# TraE/TraK family protein and a nanobody: reading the interface change by change

The target is a TraE/TraK family type IV conjugative transfer system protein from Enterobacter kobei, possibly one domain of it.

Target sequence: MTQFAASFIYWRLNVTPENIDNNQKMILGFVPSAERDELKKALDIEAERIRKAGISTQFDTKEIRVMDDGSVQYSGVLKSSTTNGVIITPMKDQEKTYRLKLSYENGVINLHSFEELQPVSTTN

Starting nanobody, numbered sequentially like the target rather than by an antibody scheme: QVQLVESGGGLVQAGGSLRLSCAASGSISDIALMGWYRQAPGKQRELVAAIPNGGFEIYADSVKGRFTLSRDNAKNTVYLQMNSLKPEDTAVYYCNVRQDRNYWGQGTQVTVSS

The two are predicted to dock like this:
Amino acid sequence: MTQFAASFIYWRLNVTPENIDNNQKMILGFVPSAERDELKKALDIEAERIRKAGISTQFDTKEIRVMDDGSVQYSGVLKSSTTNGVIITPMKDQEKTYRLKLSYENGVINLHSFEELQPVSTTN
Amino acid sequence: QVQLVESGGGLVQAGGSLRLSCAASGSISDIALMGWYRQAPGKQRELVAAIPNGGFEIYADSVKGRFTLSRDNAKNTVYLQMNSLKPEDTAVYYCNVRQDRNYWGQGTQVTVSS
Repeated sequence: MTQFAASFIYWRLNVTPENIDNNQKMILGFVPSAERDELKKALDIEAERIRKAGISTQFDTKEIRVMDDGSVQYSGVLKSSTTNGVIITPMKDQEKTYRLKLSYENGVINLHSFEELQPVSTTN
Repeated sequence: QVQLVESGGGLVQAGGSLRLSCAASGSISDIALMGWYRQAPGKQRELVAAIPNGGFEIYADSVKGRFTLSRDNAKNTVYLQMNSLKPEDTAVYYCNVRQDRNYWGQGTQVTVSS
């Protein structure tokens, strides 16, 4: 189960304008059909933002925790850059934590949620 | 509705190769995930390889470098080329299409003898 969590983290958080559509197809393929439309709407919005703003991201995992409810948390650093077609501008690295809820049903891996967790307090 | 027919299973010596085929008929969604699962006696069914339309292949760690999944969209067929087969690969192999629900083939037996 955790080997697929790493794949979802990779596809969701290591994106460019060129790969965003394919990465999102990989993710949606593992989402149960009843849950897919809502996630697809959110992903379409993100893909438009990525393409329009020329955003590229890379996630550097620092910690993985399996929670009592069976969900998996990934904490790490999200590195970003943006381009306007002339220059590439690195953005400030951001510490991020994500929680994934997966299930395993009759050999089928389901991705039920992929959420960014809010920090308890805002600090710089 | 999706119907799946597997073929290509059989008995092979360790180190040998087999190629499985799965022909899909019916309405295949643009976001369908197609692939192969396997189940050995007394074990849970496990993913072997999968590919979404327009995406790239994902493999179980136990088969990476030995198995190759390919897809012929014109024939709605997926293939699993299995090289360097091991006795541990012995299982019933099931074709799967995942879209509005999971569709399964009947299974094809692969037996790898030492």

Everything here, structures and outcomes alike, is computed; no binding has been measured.

## CDR2 facing the helices

P52A, a change in CDR2, outperforms the starting design in silico. In the starting design, binder P52 sits against target M26. In the mutant, A52 rests against K25 instead, and the framework residue L47 picks up contact with target F30. The smaller alanine may simply fit this spot more easily. P52A is carried forward, and the mutant becomes the reference.

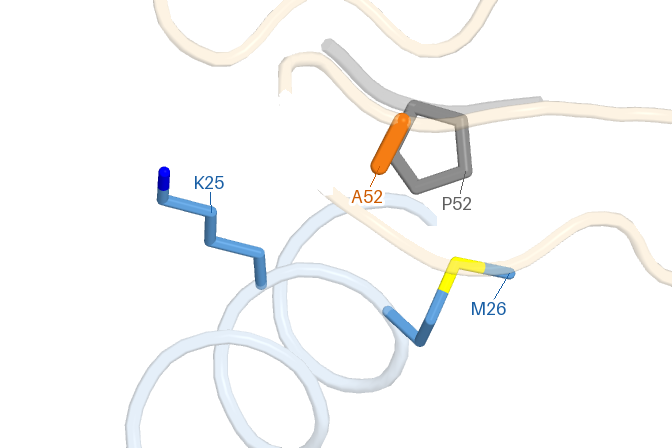
P52A in close-up, with the old side chain in gray, the new one in orange and target residues K25 and M26 in blue. These views use one predicted model apiece and draw its polar contacts as dashes; the discussion ignores those that don't recur across predictions.

A52F/N102E pairs a change in CDR2 with one in CDR3, and the mutant falls far behind the reference in silico. Before the changes, A52 lies against target K25, while N102 makes only slight contact with V108. The model offers no trustworthy placement for the mutant, so its new contacts can't be read. Bulk at 52 and negative charge at 102 are both plausible culprits, and this pairing can't separate them. The reference stays.

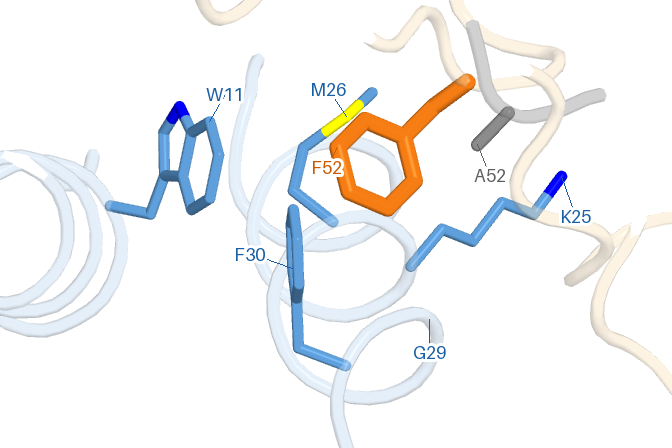
The A52F change, shown with target residues W11, K25, M26, G29 and F30.

I58V, also in CDR2, outperforms the reference in silico. I58 already sits among F4, W11 and M26 on the target's helices. V58 keeps all of those neighbours and adds F30. Valine is a little smaller than isoleucine but just as greasy, which probably suits this nonpolar patch. The change is kept, so the reference now carries P52A and I58V.

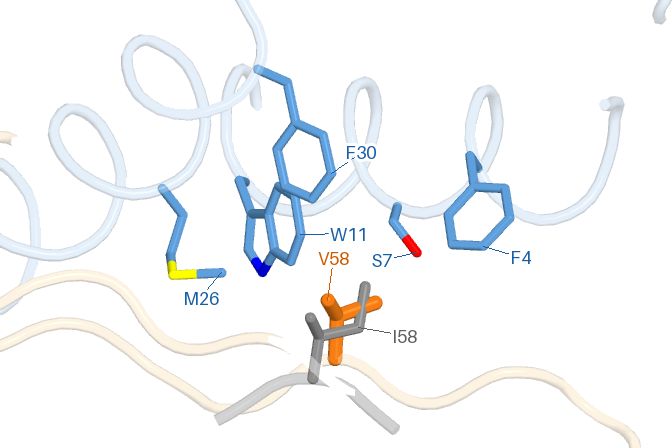
I58V beside target residues F4, S7, W11, M26 and F30.

## CDR1 and CDR3 around F30

L33H, in CDR1, underperforms by a wide margin in silico. In the reference, L33 nestles against target M26, G29 and F30. With histidine there, the prediction no longer settles on a reliable pose. A likely reason is polarity: histidine is a poorer match than leucine for mostly nonpolar surroundings. The reference is unchanged.

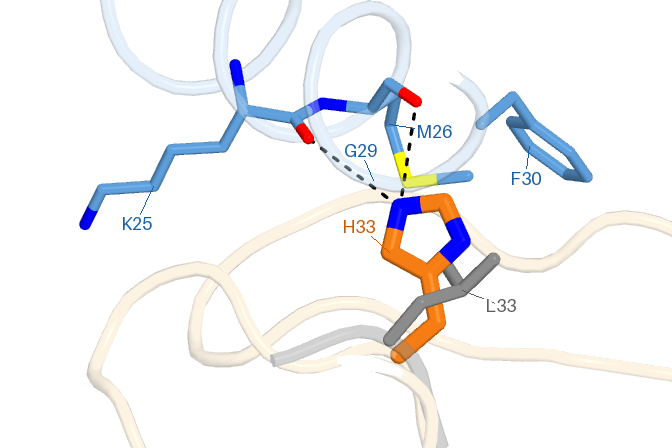
L33H with target residues K25, M26, G29 and F30.

R98H/D100L changes two CDR3 positions at once, and in silico the mutant does far worse than the reference. The R98 side chain hydrogen-bonds to the target backbone at G29, F30 and I109 and to N110, and it also lies against F30. D100 contributes through its own backbone, which hydrogen-bonds to S33. No dependable pose emerges for the mutant. Histidine is shorter than arginine and may not reach the same partners, but D100L could share the blame. Neither change is kept.

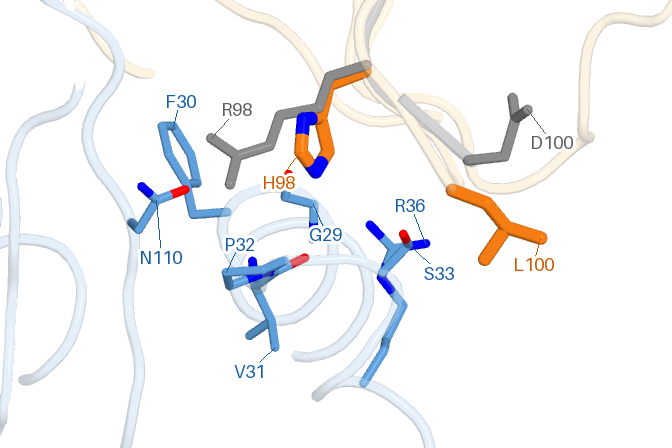
R98H/D100L laid onto the earlier design's pose, with target residues G29, F30, V31, P32, S33, R36 and N110.

## The CDR2 tip and its surroundings

G55D, at the tip of CDR2, underperforms the reference in silico, though not drastically. G55 only grazes target N22 and M26, and D55 has no lasting contact with the target. The larger differences are nearby: the backbone hydrogen bonds from G54 to N22 and from D61 to Q3 both disappear. Their loss may account for the poorer prediction. The reference keeps its glycine.

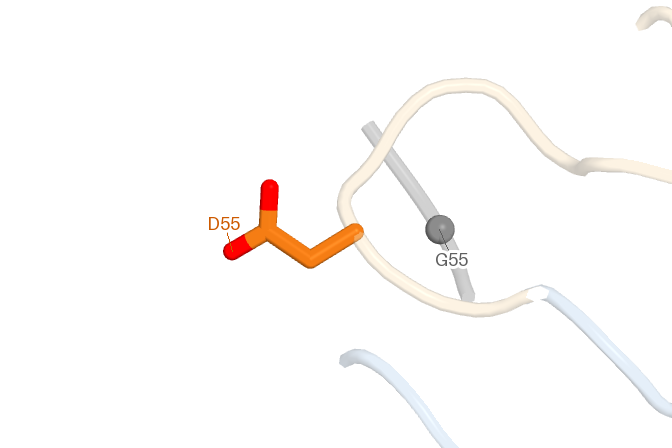
G55D, with the old binder laid onto the new pose; no target residue is close enough to be drawn.

D30L, in CDR1, performs about on par with the reference in silico. D30 forms a salt bridge with target K25, and L30 makes no steady contact in its place. Meanwhile F56 gains contact with W11 and M26, and the backbone of Y59 hydrogen-bonds to Q3. These gains may offset the lost charge pairing. With no clear advantage, the change isn't adopted.

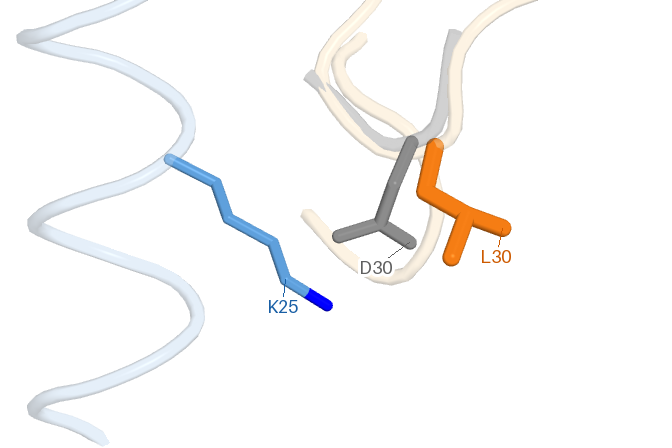
D30L and target residue K25.

A52D returns to the CDR2 position where alanine now sits, and it underperforms heavily in silico. A52 touches target K25 and M26, whereas D52 keeps only M26. An acid near a lysine might sound attractive, yet no salt bridge appears. The backbone hydrogen bonds from G54 to N22 and from D61 to Q3 are also missing. A charged group beside nonpolar M26 is probably a poor exchange for a small methyl. Alanine stays in the reference.

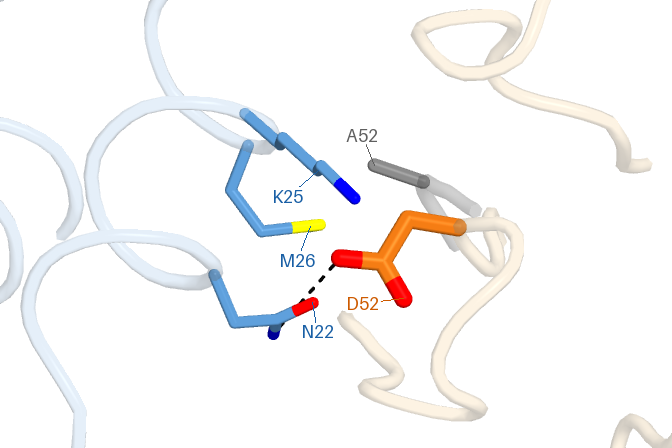
A52D near target residues N22, K25 and M26.

G55R puts the opposite charge at the CDR2 tip, and this mutant also underperforms in silico. R55 finds no steady partner on the target, where G55 had at least brushed N22 and M26. F56 gains contact with M26 and the Y59 backbone gains a hydrogen bond to Q3, but the G54 backbone loses its bond to N22. Since G55D underperforms too, the sign of the charge is unlikely to be the whole story; a side chain of any size may be awkward here. The reference stands.

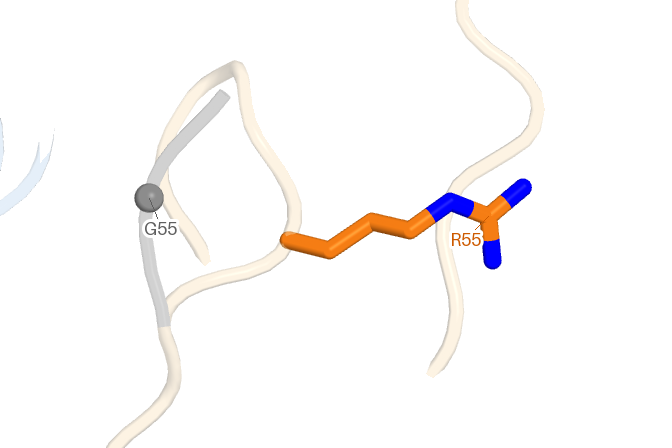
G55R, with the old binder laid onto the new pose; no target residue is close enough to be drawn.

## R98 between helix and strand

R98S, in CDR3, falls far short of the reference in silico. It replaces the arginine that hydrogen-bonds to the backbone of G29, F30 and I109 and to N110 while lying against F30. The mutant has no pose worth trusting. Serine can hydrogen-bond, but it is short and uncharged, so it probably can't cover the same ground. R98 remains.

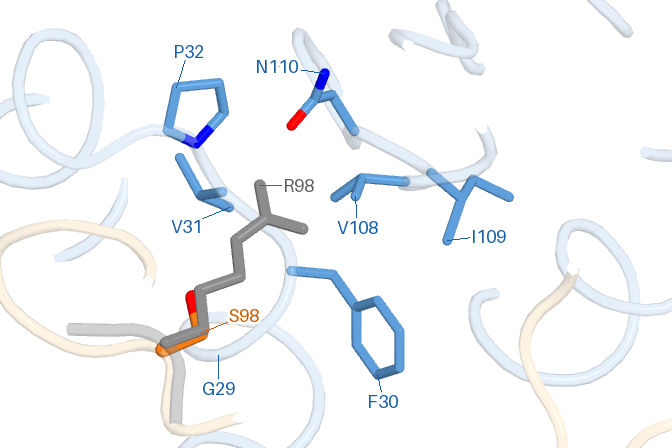
R98S laid onto the earlier design's pose, with target residues G29, F30, V31, P32, V108, I109 and N110.

R98G removes that side chain altogether, and the mutant again underperforms by a large margin in silico. The starting contacts are the same as for R98S, and once more the model can't place the binder with confidence. Glycine has no side chain with which to replace any of the arginine's hydrogen bonds, which likely explains the drop. The reference does not change.

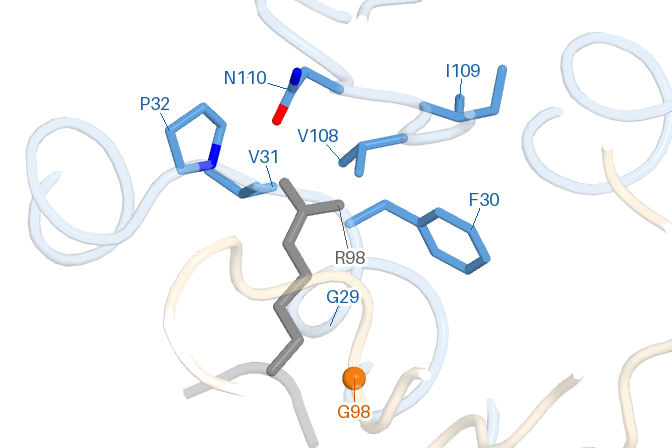
R98G with target residues G29, F30, V31, P32, V108, I109 and N110.

## From W11 across to F30

I28T/F56P combines a CDR1 change with a CDR2 change, and together they outperform the reference in silico. Position 28 has no steady target contact before or after. At position 56, phenylalanine only skims N19, N22, N23 and M26, while proline sits firmly against W11, N22 and M26. There are costs elsewhere: I31 loses R36, and R98 loses its hydrogen bond to the F30 backbone. The closer fit of the compact proline may help, but the changes came together, so neither can be credited alone. Both are carried forward, joining P52A and I58V in the reference.

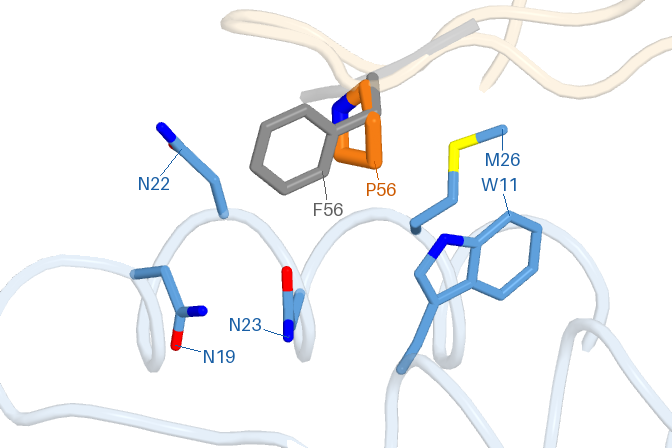
The F56P change among target residues W11, N19, N22, N23 and M26.

L33N/R98K alters CDR1 and CDR3 together, and the mutant is far worse than the reference in silico. L33 sits against M26, G29 and F30; R98 touches F30 and hydrogen-bonds to N110 and to the backbone of G29 and I109. No convincing pose is predicted for the mutant. Lysine preserves the positive charge but has fewer hydrogen-bonding groups than arginine, and asparagine is polar where leucine is greasy. Either could be responsible. Both original residues stay.

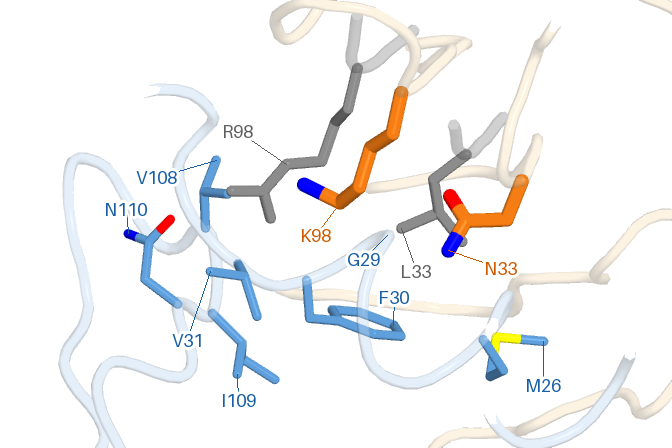
L33N/R98K with target residues M26, G29, F30, V31, V108, I109 and N110.

V58I restores the starting residue in CDR2, and it underperforms the current reference in silico. The listed contacts don't explain why: valine and isoleucine both touch F4, W11, M26 and F30. The result does agree with the earlier gain from I58V, and isoleucine's extra bulk may be slightly unwelcome. Valine is retained.

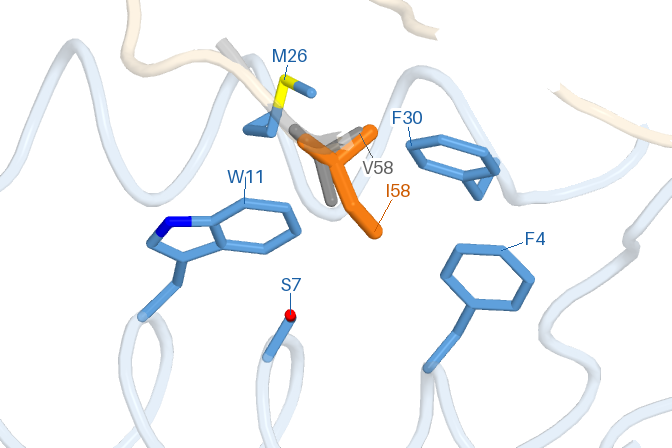
V58I with target residues F4, S7, W11, M26 and F30.

## CDR3 and nearby CDR2 positions

R98G appears again, now in the reference that carries I28T/F56P, and it still underperforms severely in silico. Here R98 hydrogen-bonds to N110 and to the backbone of G29 and I109, and lies against F30. Without it, the prediction again yields no reliable pose. The loss of a long, charged, hydrogen-bonding side chain remains the likeliest reason, and the updated CDR1 and CDR2 don't compensate. The arginine stays.

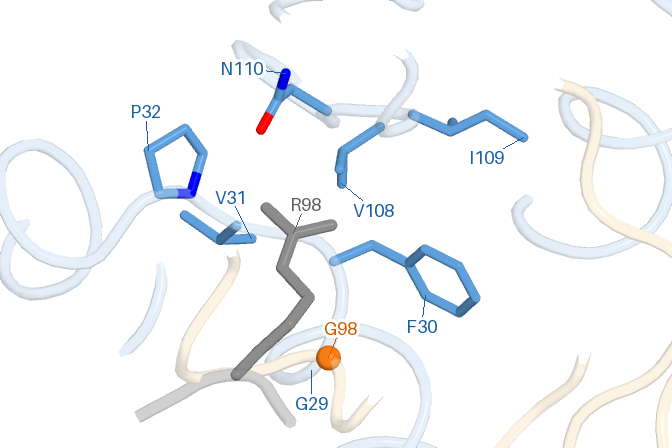
R98G in the updated reference, with target residues G29, F30, V31, P32, V108, I109 and N110.

G55E/D100S joins the CDR2 tip to CDR3, and the mutant underperforms the reference in silico. E55 does no more than G55 did, just grazing N22. D100 gives up its backbone hydrogen bond to S33, and S100 makes only slight contact with R36. The G54 backbone also loses its bond to N22. Those missing hydrogen bonds may explain the result, but the share due to each change is unknown. The reference is kept as it was.

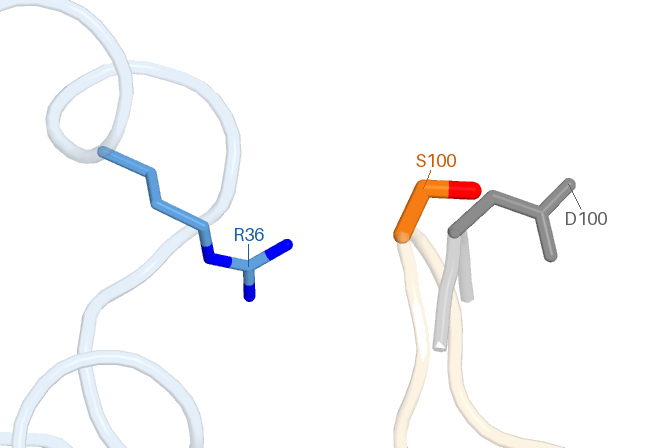
The D100S change, with the old binder laid onto the new pose and target residue R36 drawn.

I51Y, in CDR2, underperforms in silico. I51 has only light contact with target M26, and Y51 has no steady contact at all. Tyrosine is larger and more polar than isoleucine, so it may fit less comfortably here. Isoleucine remains in the reference.

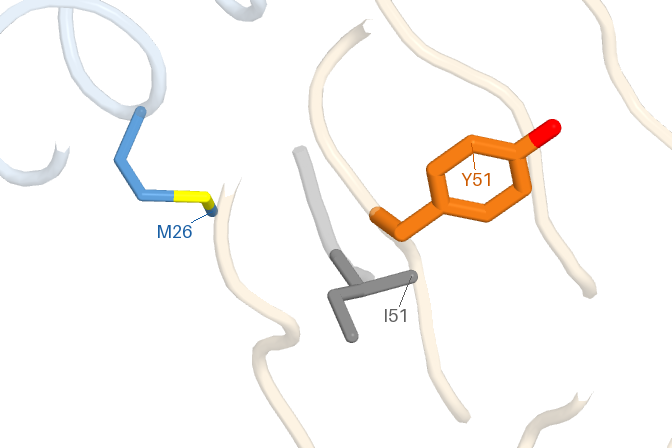
I51Y near target residue M26.

N102S, in CDR3, underperforms the reference by a wide margin in silico. N102 merely brushes V108, and S102 loses even that. So small a contact doesn't account for so large a drop, and the cause stays open. The asparagine is kept.

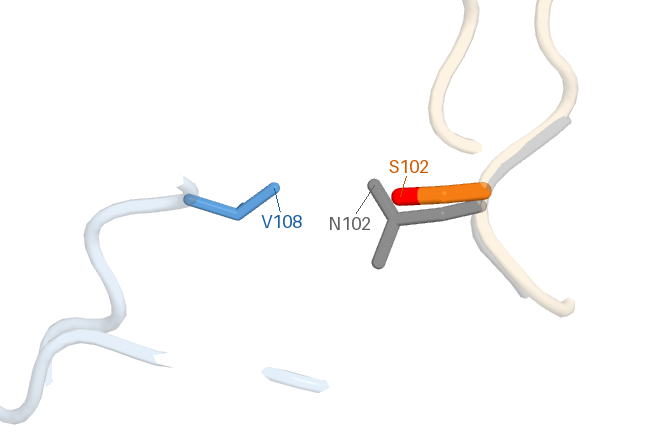
N102S near target residue V108.

## The resulting design

The best design overall is the reference carrying I28T, P52A, F56P and I58V. It far outperforms the starting nanobody in silico, with a predicted interface of moderate confidence.

Final nanobody: QVQLVESGGGLVQAGGSLRLSCAASGSTSDIALMGWYRQAPGKQRELVAAIANGGPEVYADSVKGRFTLSRDNAKNTVYLQMNSLKPEDTAVYYCNVRQDRNYWGQGTQVTVSS

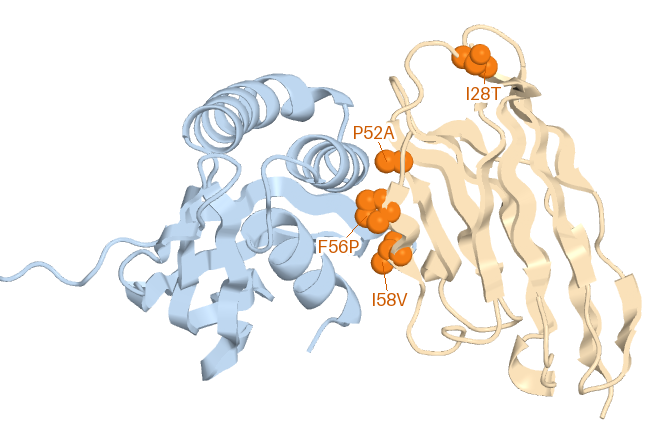
The whole final complex, with the target in pale blue, the binder in pale orange and the side chains that differ from the start as orange spheres.

## What this target wants from a binder

The predictions favor a greasy, compact CDR2 against the target's helices. Position 58 sits among F4, W11, M26 and F30 and prefers valine to isoleucine, in both directions tested. Position 52, near K25 and M26, favors small, nonpolar alanine over proline and strongly over aspartate; phenylalanine also does badly there, but only alongside N102E. Proline at 56 goes with a better prediction, though it arrived with I28T.

In CDR1, position 33 calls for a nonpolar side chain against M26, G29 and F30. Histidine alone is heavily penalized, and asparagine fares no better when paired with R98K. Position 30 is more forgiving, since aspartate and leucine come out about even.

In CDR3, R98 looks like the anchor, linking the G29 and F30 region to I109 and N110. Serine and glycine each fail by a wide margin on their own; histidine and lysine do so only in combination with other changes. Keep N102 as well, even though its contacts don't show why it matters. D100 was changed only in company, so its side chain remains an open question, but its backbone bond to S33 seems worth preserving.

At the CDR2 tip, the predictions favor leaving G55 alone: aspartate and arginine both underperform, as does glutamate when paired with D100S. Tyrosine at 51 is also best avoided. Overall, the favored recipe is small, nonpolar side chains facing the helices, a long arginine reaching toward the strand, and no added charge or bulk at the tight CDR2 positions.